Mutations in an antibody Fv directed at a barstar domain-containing protein

A tryptophan on one of the target's helices, touched by both antibody chains, marked a site otherwise rich in acidic side chains. The target was a barstar (barnase inhibitor) domain-containing protein.

Target sequence: MKNKIHYILKQNIDEILSSEDFVILFDGKKIRNKNELFSFLEETMDLPDSDNWSSLIDWLTDLSWLKADKYAFVFDNYNSFLADDFVSKELFLEILKEDVLPWWENDAKKYVVGGVAKSFQVYIIKND

Starting Fv: VH: EVQLVQSGAEVKKPGASVKVSCKASGYTKTHYDMHWVRQAPGQGLEWIGYIFPVDGHTTYARKFQGRVTMTADTSTSTVYMELSSLRSEDTAVYYCARSKPGRHSGFDYWGQGTLVTVSS VL: DVQVTQSPSSLSASVGDRVTITCRSSQSLLRSFGINVLSWYLHKPGKAPQLLIYEASTRASGVPDRFSGSGSGTDFTLTISSLQPEDFATYYCQQRLSDPITFGQGTKVEIK

Backbone model:
Amino acid sequence: MKNKIHYILKQNIDEILSSEDFVILFDGKKIRNKNELFSFLEETMDLPDSDNWSSLIDWLTDLSWLKADKYAFVFDNYNSFLADDFVSKELFLEILKEDVLPWWENDAKKYVVGGVAKSFQVYIIKND
Amino acid sequence: EVQLVQSGAEVKKPGASVKVSCKASGYTKTHYDMHWVRQAPGQGLEWIGYIFPVDGHTTYARKFQGRVTMTADTSTSTVYMELSSLRSEDTAVYYCARSKPGRHSGFDYWGQGTLVTVSS
Amino acid sequence: DVQVTQSPSSLSASVGDRVTITCRSSQSLLRSFGINVLSWYLHKPGKAPQLLIYEASTRASGVPDRFSGSGSGTDFTLTISSLQPEDFATYYCQQRLSDPITFGQGTKVEIK
Repeated sequence: MKNKIHYILKQNIDEILSSEDFVILFDGKKIRNKNELFSFLEETMDLPDSDNWSSLIDWLTDLSWLKADKYAFVFDNYNSFLADDFVSKELFLEILKEDVLPWWENDAKKYVVGGVAKSFQVYIIKND
Repeated sequence: EVQLVQSGAEVKKPGASVKVSCKASGYTKTHYDMHWVRQAPGQGLEWIGYIFPVDGHTTYARKFQGRVTMTADTSTSTVYMELSSLRSEDTAVYYCARSKPGRHSGFDYWGQGTLVTVSS
Repeated sequence: DVQVTQSPSSLSASVGDRVTITCRSSQSLLRSFGINVLSWYLHKPGKAPQLLIYEASTRASGVPDRFSGSGSGTDFTLTISSLQPEDFATYYCQQRLSDPITFGQGTKVEIK
């Protein structure tokens, strides 16, 4: 499966995810702006730092401090996600689409010899 | 095509400030970092810092903390670097350079350079 | 701060020669997946620097295949397999492991 942003129905999520996925569930009702997003990611992913976009991209293309090999970002209540910060909402989705997902699909694979590259997927639950 | 076009050469006296511009074109939506790098006569390349133009976040090398300010005007796709309290050792060619954010990429496009001369 | 040191500071070579430049880092530059955060640049008088190699061994777009990078950890090498007249320049390595980003002092390649 290509790494991309998938739009799914909520009832289908359990069929897509496995017990091996490190799942980050973004409740859009709880994350209204950039600072709340960074705090959320720091708490759920143990980011070494989380106060700017450049560092965030660096960490999301590394993940070496985490043990899991499969990662899933799942967005519930997406219409509410970053609703107070449209610039950050557009930027975060662009970062996932253009930096993070392509890195794990294409670029990281170039350097893995005989090992397992980490996988990364994004799911947006429709009818938020 | 990607281009970074810098403002022209400057001659300044010690204690003054200089503001160099870097206008980007050929890429329209970006989450790219803009770095500033200088080269004094007979010396190597020295990193000054970067700005992320989308939100204005900056990081400066400790050597320049307190004397450098980087700003961005996203409406004109232009980044500025201002260096204050100039000394003769600040005489250098100043470059802007683009990179993808993160540690994996290099500086893939550079401006043509701006000579700043500080003389009494 | 992470420092990178190049060797030699300068060299003279003839067209067609194989040229080797080394870069040594004060700390390991190795990150996830065996990726070393080291880049190489070419800088000609009167021109902006040009990216040659990133991630220690990945050639940038449009860079001729006579340029290659190798090494891991603290020791890295830029090789020019057959020196051409346009390769007369100063070469810099750069680390991006941590801020401040630092460059080697440069290696000037002069044609005999």

All structures and binding effects described here were computed and would need confirming by experiment. Antibody residues are labelled heavy or light and numbered sequentially along each chain. The parent was the best design available at each step.

Variant 1. Introducing aspartate in place of heavy Tyr50, tyrosine in place of light Phe33 and serine in place of light Ile35 gave a large decline in predicted binding. In the parent, heavy Tyr50 lay against target Ser54, and the two light residues covered a patch including target Trp103, Trp104, Tyr111 and Val112. The variant could not be placed reliably. Loss of nonpolar surface was plausible, but no single mutation could be blamed.

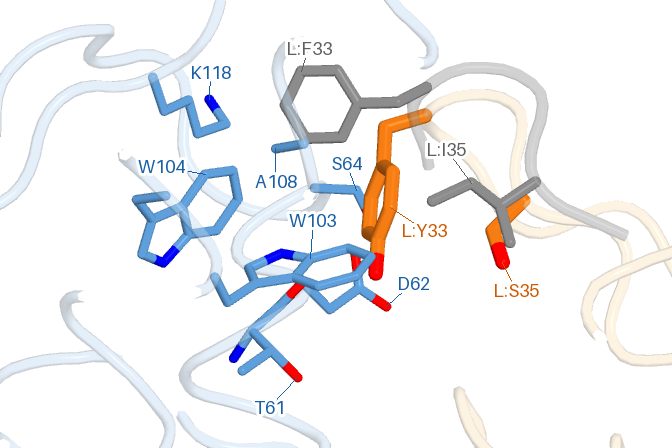
Light Phe33 to tyrosine and Ile35 to serine, overlaid on the parent's pose near target Trp103 and Trp104, with old side chains gray, new ones orange and target residues blue. Only one of the repeated predictions is pictured each time, with dashes for its possible hydrogen bonds; the text follows the consensus of the predictions, so the two can differ.

Variant 2. The effect of leucine in place of light Ser32, judged against the parent, was a large reduction in predicted binding. The serine had hydrogen-bonded to target Asp62, and no dependable complex emerged with leucine. A bulky nonpolar group may have been hard to fit beside that carboxylate.

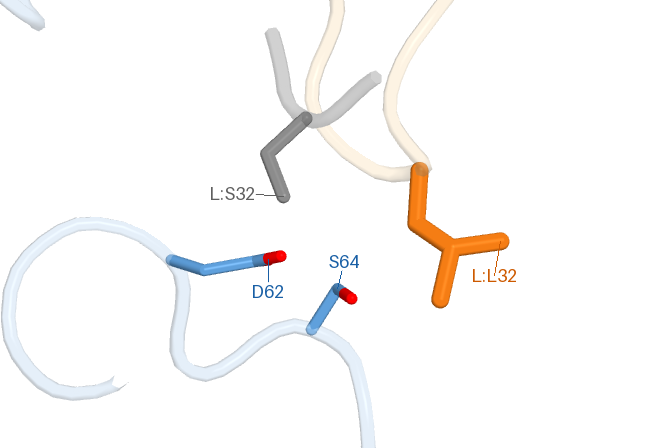
Light Ser32 to leucine, overlaid on the parent's pose near target Asp62 and Ser64.

Variant 3. With glycine in place of light Ser32, predicted binding improved. Glycine gave up the hydrogen bond and only grazed target Asp62 and Ser64, but neighbouring light Phe33 gained contact with that aspartate. Together with the leucine result, this suggested that small size or backbone freedom mattered more than the bond. This variant became the parent.

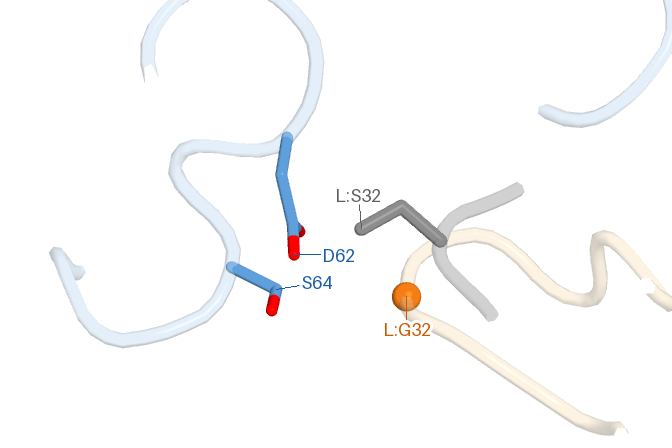
Light Ser32 to glycine, with target Asp62 and Ser64.

Variant 4. Introducing valine in place of heavy Pro101, lysine in place of heavy Ser105 and serine in place of light Gly32 lowered predicted binding sharply. The proline had rested on target Ser54 and Ile57, whereas heavy Ser105 had no consistent partner. Without a trustworthy pose, the heavy mutations could not be separated from the loss of the favourable glycine.

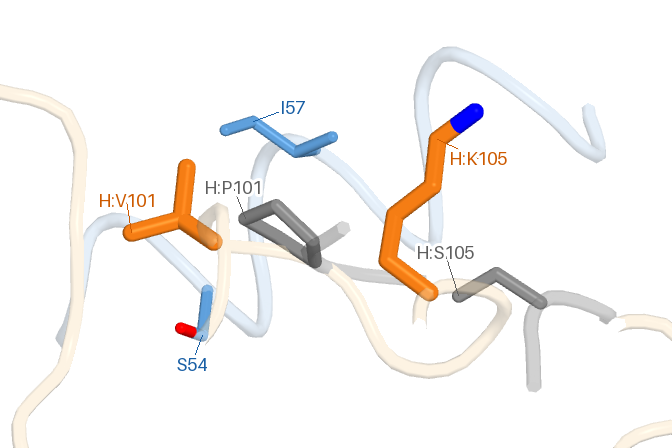
Heavy Pro101 to valine and Ser105 to lysine, with target Ser54 and Ile57.

Variant 5. The combined effect of serine in place of heavy Asp55, alanine in place of light Arg31 and aspartate in place of light Thr58 was a steep reduction in computed binding. Heavy Asp55 had formed a salt bridge with target Lys34, and light Arg31 with target Asp58 and Asp62, while light Thr58 was peripheral. Removing these charge pairs was a likely cause, although the variant's placement was uncertain.

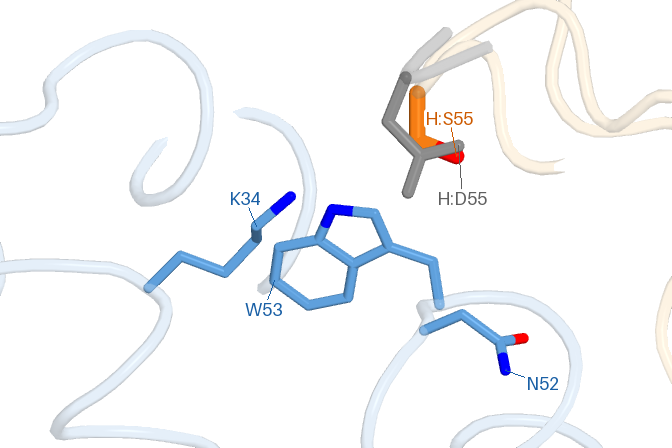
Heavy Asp55 to serine, overlaid on the parent's pose near target Lys34, Asn52 and Trp53.

Variant 6. With arginine in place of heavy Ser105, predicted binding held about steady. The longer side chain reached target Trp103 and Asp107 but only brushed them. Light Phe33 meanwhile exchanged contact with target Lys118 for Trp103. The parent was retained.

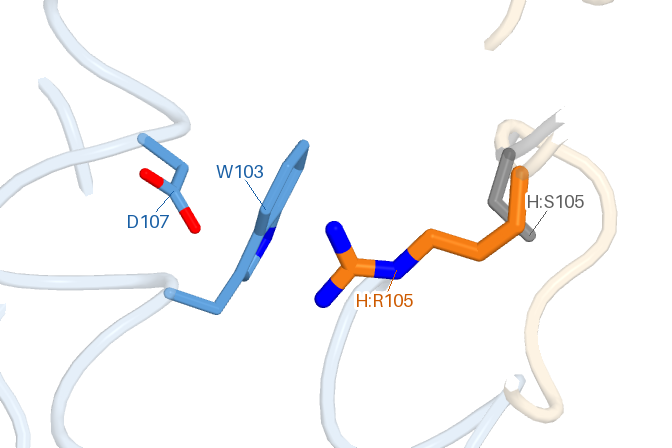
Heavy Ser105 to arginine, with target Trp103 and Asp107.

Variant 7. Introducing arginine in place of heavy Lys29 produced no clear shift in modelled binding. Both cations lay against target Glu98 and paired with Asp99, so they appeared interchangeable, although heavy His31 lost its hydrogen bond to target Glu94. Lysine was kept.

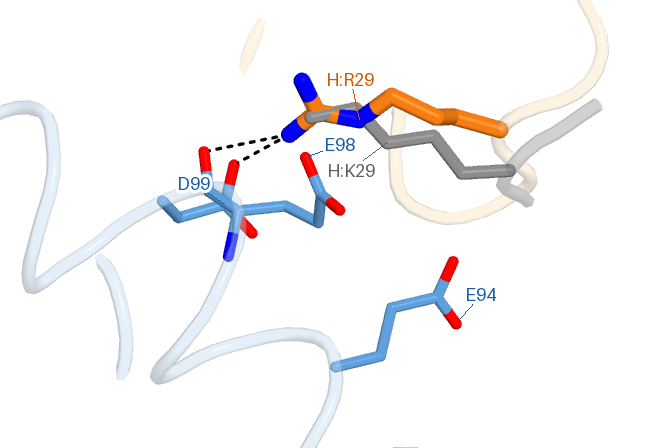
Heavy Lys29 to arginine, with target Glu94, Glu98 and Asp99.

Variant 8. The effect of proline in place of heavy Gly102 was an improvement in predicted binding. Glycine had made only glancing contact with target Ser54 and Asp58, whereas proline sat against target Trp103, and light Arg31 gained contact with target Trp59. The ring probably supplied nonpolar surface and may have stiffened CDR-H3. It was carried forward.

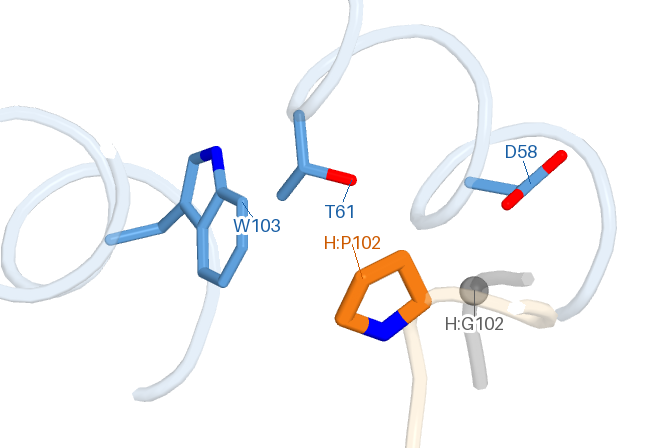
Heavy Gly102 to proline, with target Asp58, Thr61 and Trp103.

Variant 9. With glutamate in place of heavy Asp33 and arginine in place of heavy Ser105, computed binding improved. Glutamate preserved the hydrogen bond to target Ser54, and arginine now formed a salt bridge with target Asp107. Heavy Lys100 also paired with target Asp99, while heavy Pro102 shifted from target Trp103 to Asp58. Arginine alone had been neutral, but in an earlier parent, so credit could not be assigned. Both mutations were kept.

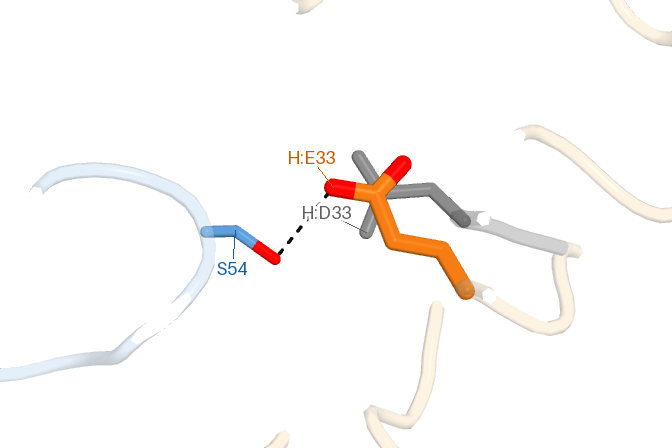
Heavy Asp33 to glutamate, with target Ser54.

Variant 10. Introducing tyrosine in place of heavy His57, lysine in place of heavy Arg103 and serine in place of light Gly32 gave a decline in predicted binding. Tyrosine maintained contact with target Asn52, while lysine stayed against target Asp58 without the arginine's salt bridge. Serine recovered its hydrogen bond to target Asp62 but had already compared poorly with glycine, so its return may have contributed.

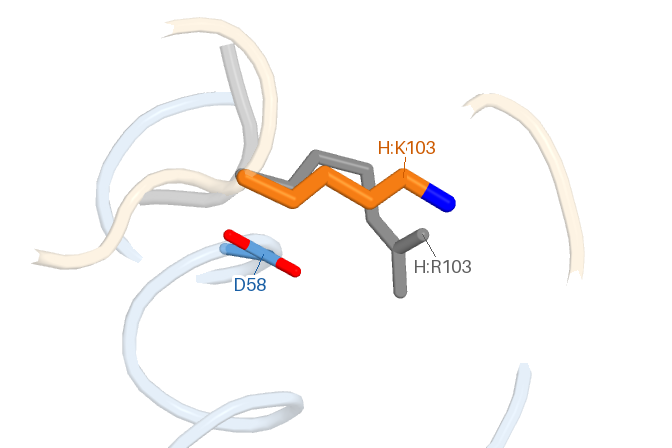
Heavy Arg103 to lysine, with target Asp58.

Variant 11. The effect of glutamate in place of light Phe33 and tyrosine in place of light Val37 was a reduction in modelled binding. Phenylalanine had touched target Asp62, Trp103, Trp104, Tyr111 and Val112. Glutamate retained only the aspartate, bringing like charges together, and the tyrosine found no lasting partner. Light Glu55 also lost its bonds to target Lys110 and Tyr111.

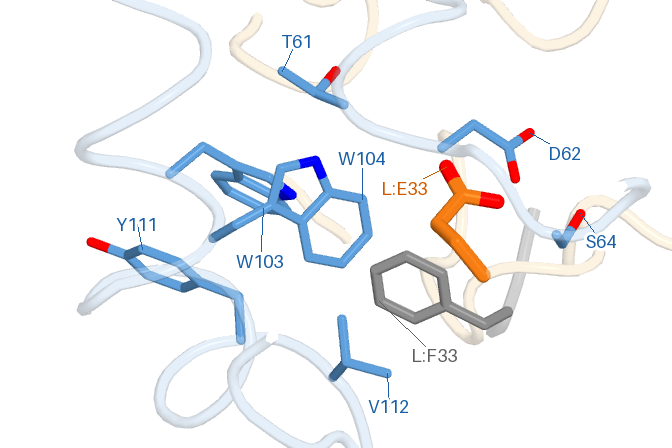
Light Phe33 to glutamate, with target Asp62, Trp103, Trp104, Tyr111 and Val112.

Variant 12. With tyrosine in place of heavy Glu33 and serine in place of heavy His57, predicted binding weakened greatly. The original residues had engaged target Ser54 and Asn52, respectively. Crowding by tyrosine or lost packing at the shorter serine was conceivable, but no reliable structure was available to distinguish them.

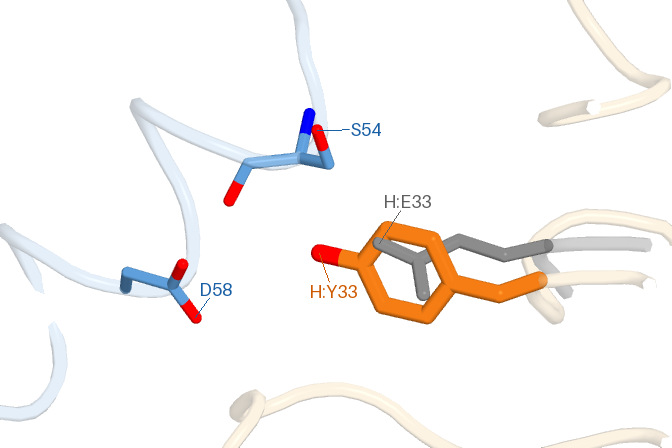
Heavy Glu33 to tyrosine, with target Ser54 and Asp58.

Variant 13. Introducing glutamate in place of light Phe33 alone gave a decline in computed binding. The side chain left the aromatic patch and merely skimmed target Val113. With no close charge conflict this time, lost hydrophobic packing was the explanation that best fitted both glutamate variants.

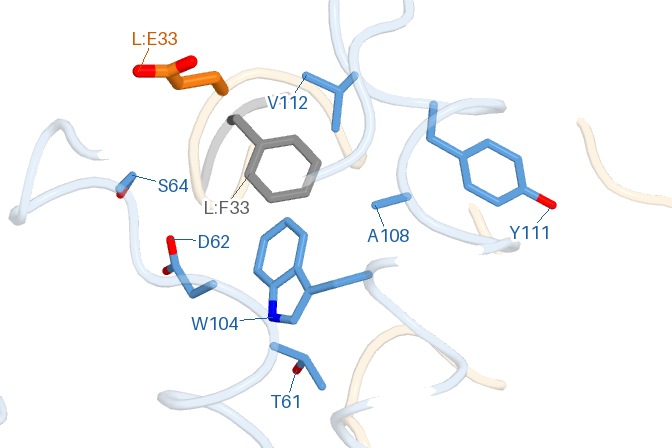
Light Phe33 to glutamate, with target Asp62, Trp104, Tyr111 and Val112.

Variant 14. The effect of lysine in place of light Ile35 was a large reduction in predicted binding. Isoleucine had nestled against target Trp103 and Tyr111. Lysine touched target Trp103 and Val112 and hydrogen-bonded to the Thr61 backbone, while light Phe33 lost contact with target Asp62 and Trp103. The cost of placing a charge among nonpolar groups probably outweighed the new bond.

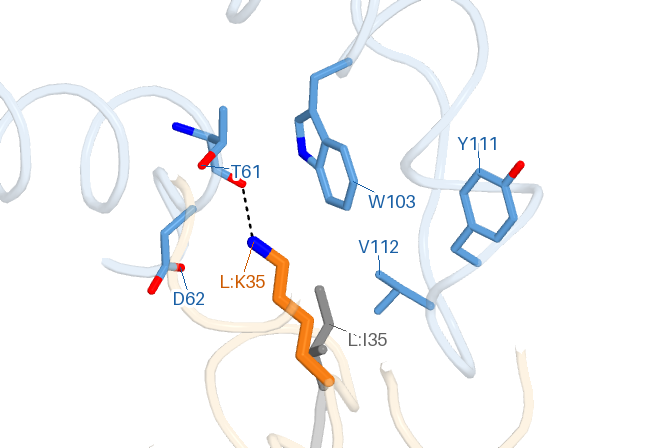
Light Ile35 to lysine, with target Thr61, Trp103, Tyr111 and Val112.

Variant 15. With phenylalanine in place of light Glu55, modelled binding weakened. A salt bridge to target Lys110 and a hydrogen bond to Tyr111 gave way to simple packing against that tyrosine. This edge of the patch apparently preferred a polar partner.

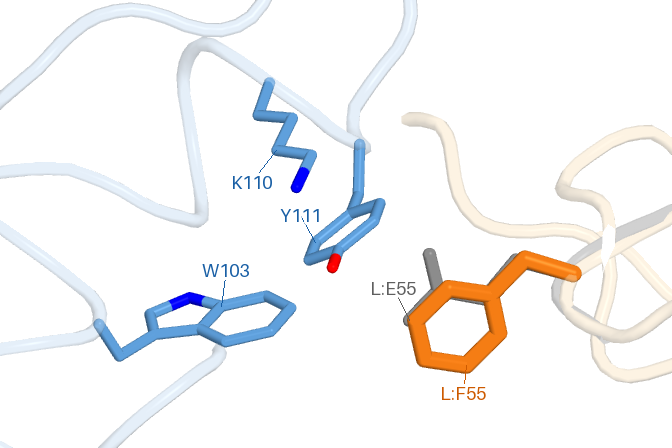
Light Glu55 to phenylalanine, with target Trp103, Lys110 and Tyr111.

Variant 16. Introducing tyrosine in place of heavy His57, leucine in place of heavy Lys100 and valine in place of light Leu30 improved predicted binding. Tyrosine added a hydrogen bond to its packing on target Asn52, while neither aliphatic residue made steady target contact. Heavy His31, Phe52 and Pro102 gained contact with target Glu98, Ser54 and Trp103, respectively. These gains may have offset the salt bridges lost from heavy Lys100 to target Asp99 and from heavy Arg103 to target Asp58. No mutation was tested alone, and all three were kept.

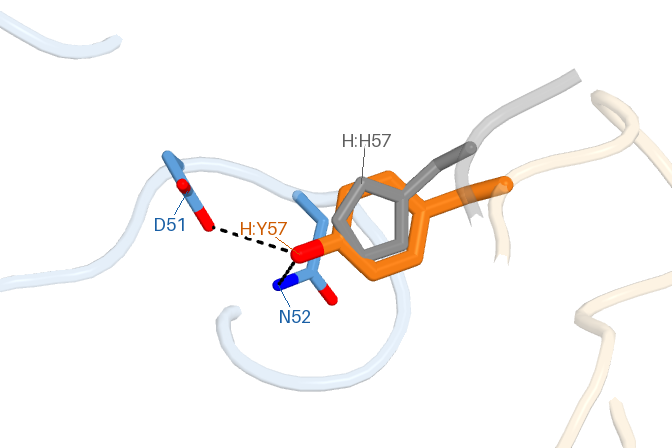
Heavy His57 to tyrosine, with target Asp51 and Asn52.

Variant 16 was the best design overall, with a confidently modelled interface and far better predicted binding than the starting Fv. It carried heavy Glu33, Tyr57, Leu100, Pro102 and Arg105, and light Val30 and Gly32.

Final Fv: VH: EVQLVQSGAEVKKPGASVKVSCKASGYTKTHYEMHWVRQAPGQGLEWIGYIFPVDGYTTYARKFQGRVTMTADTSTSTVYMELSSLRSEDTAVYYCARSLPPRHRGFDYWGQGTLVTVSS VL: DVQVTQSPSSLSASVGDRVTITCRSSQSLVRGFGINVLSWYLHKPGKAPQLLIYEASTRASGVPDRFSGSGSGTDFTLTISSLQPEDFATYYCQQRLSDPITFGQGTKVEIK

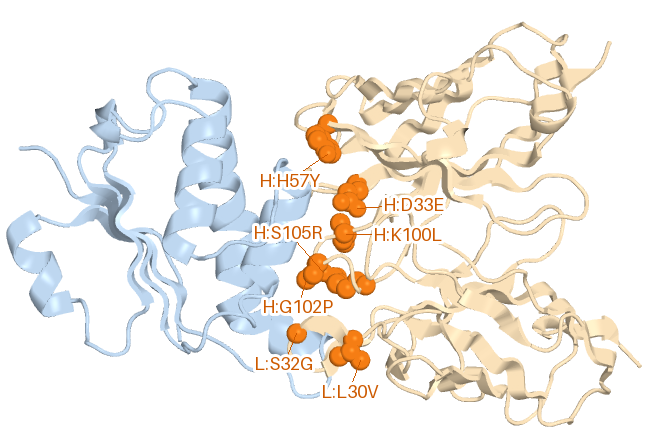
The whole final complex, with the target pale blue, the binder pale orange and side chains differing from the start as orange spheres.

The predictions favoured nonpolar cover around target Trp103, flanked by complementary charges. In the final model, heavy Pro102 and His104 met that tryptophan, heavy Phe52 and Pro101 met target Ile57, and heavy His31 hydrogen-bonded to target Glu94 and Asp99. Cations at light Arg31 and heavy Lys29 and Arg103 faced the target's acids, and heavy Asp55 paired with target Lys34. Hydrogen-bonding residues at heavy positions 33 and 57 suited target Ser54 and Asn52, although their mutations were tested only in combinations.

Single mutations gave the firmest predicted preferences: proline at heavy 102, glycine at light 32, hydrophobic residues at light 33 and 35, and glutamate over phenylalanine at light 55, although the light-chain contacts were sparser in the final model. The predictions argued against bulk at light 32, against charge at light 33 or 35, and, less certainly, against removing the charges of heavy Asp55 and light Arg31 together.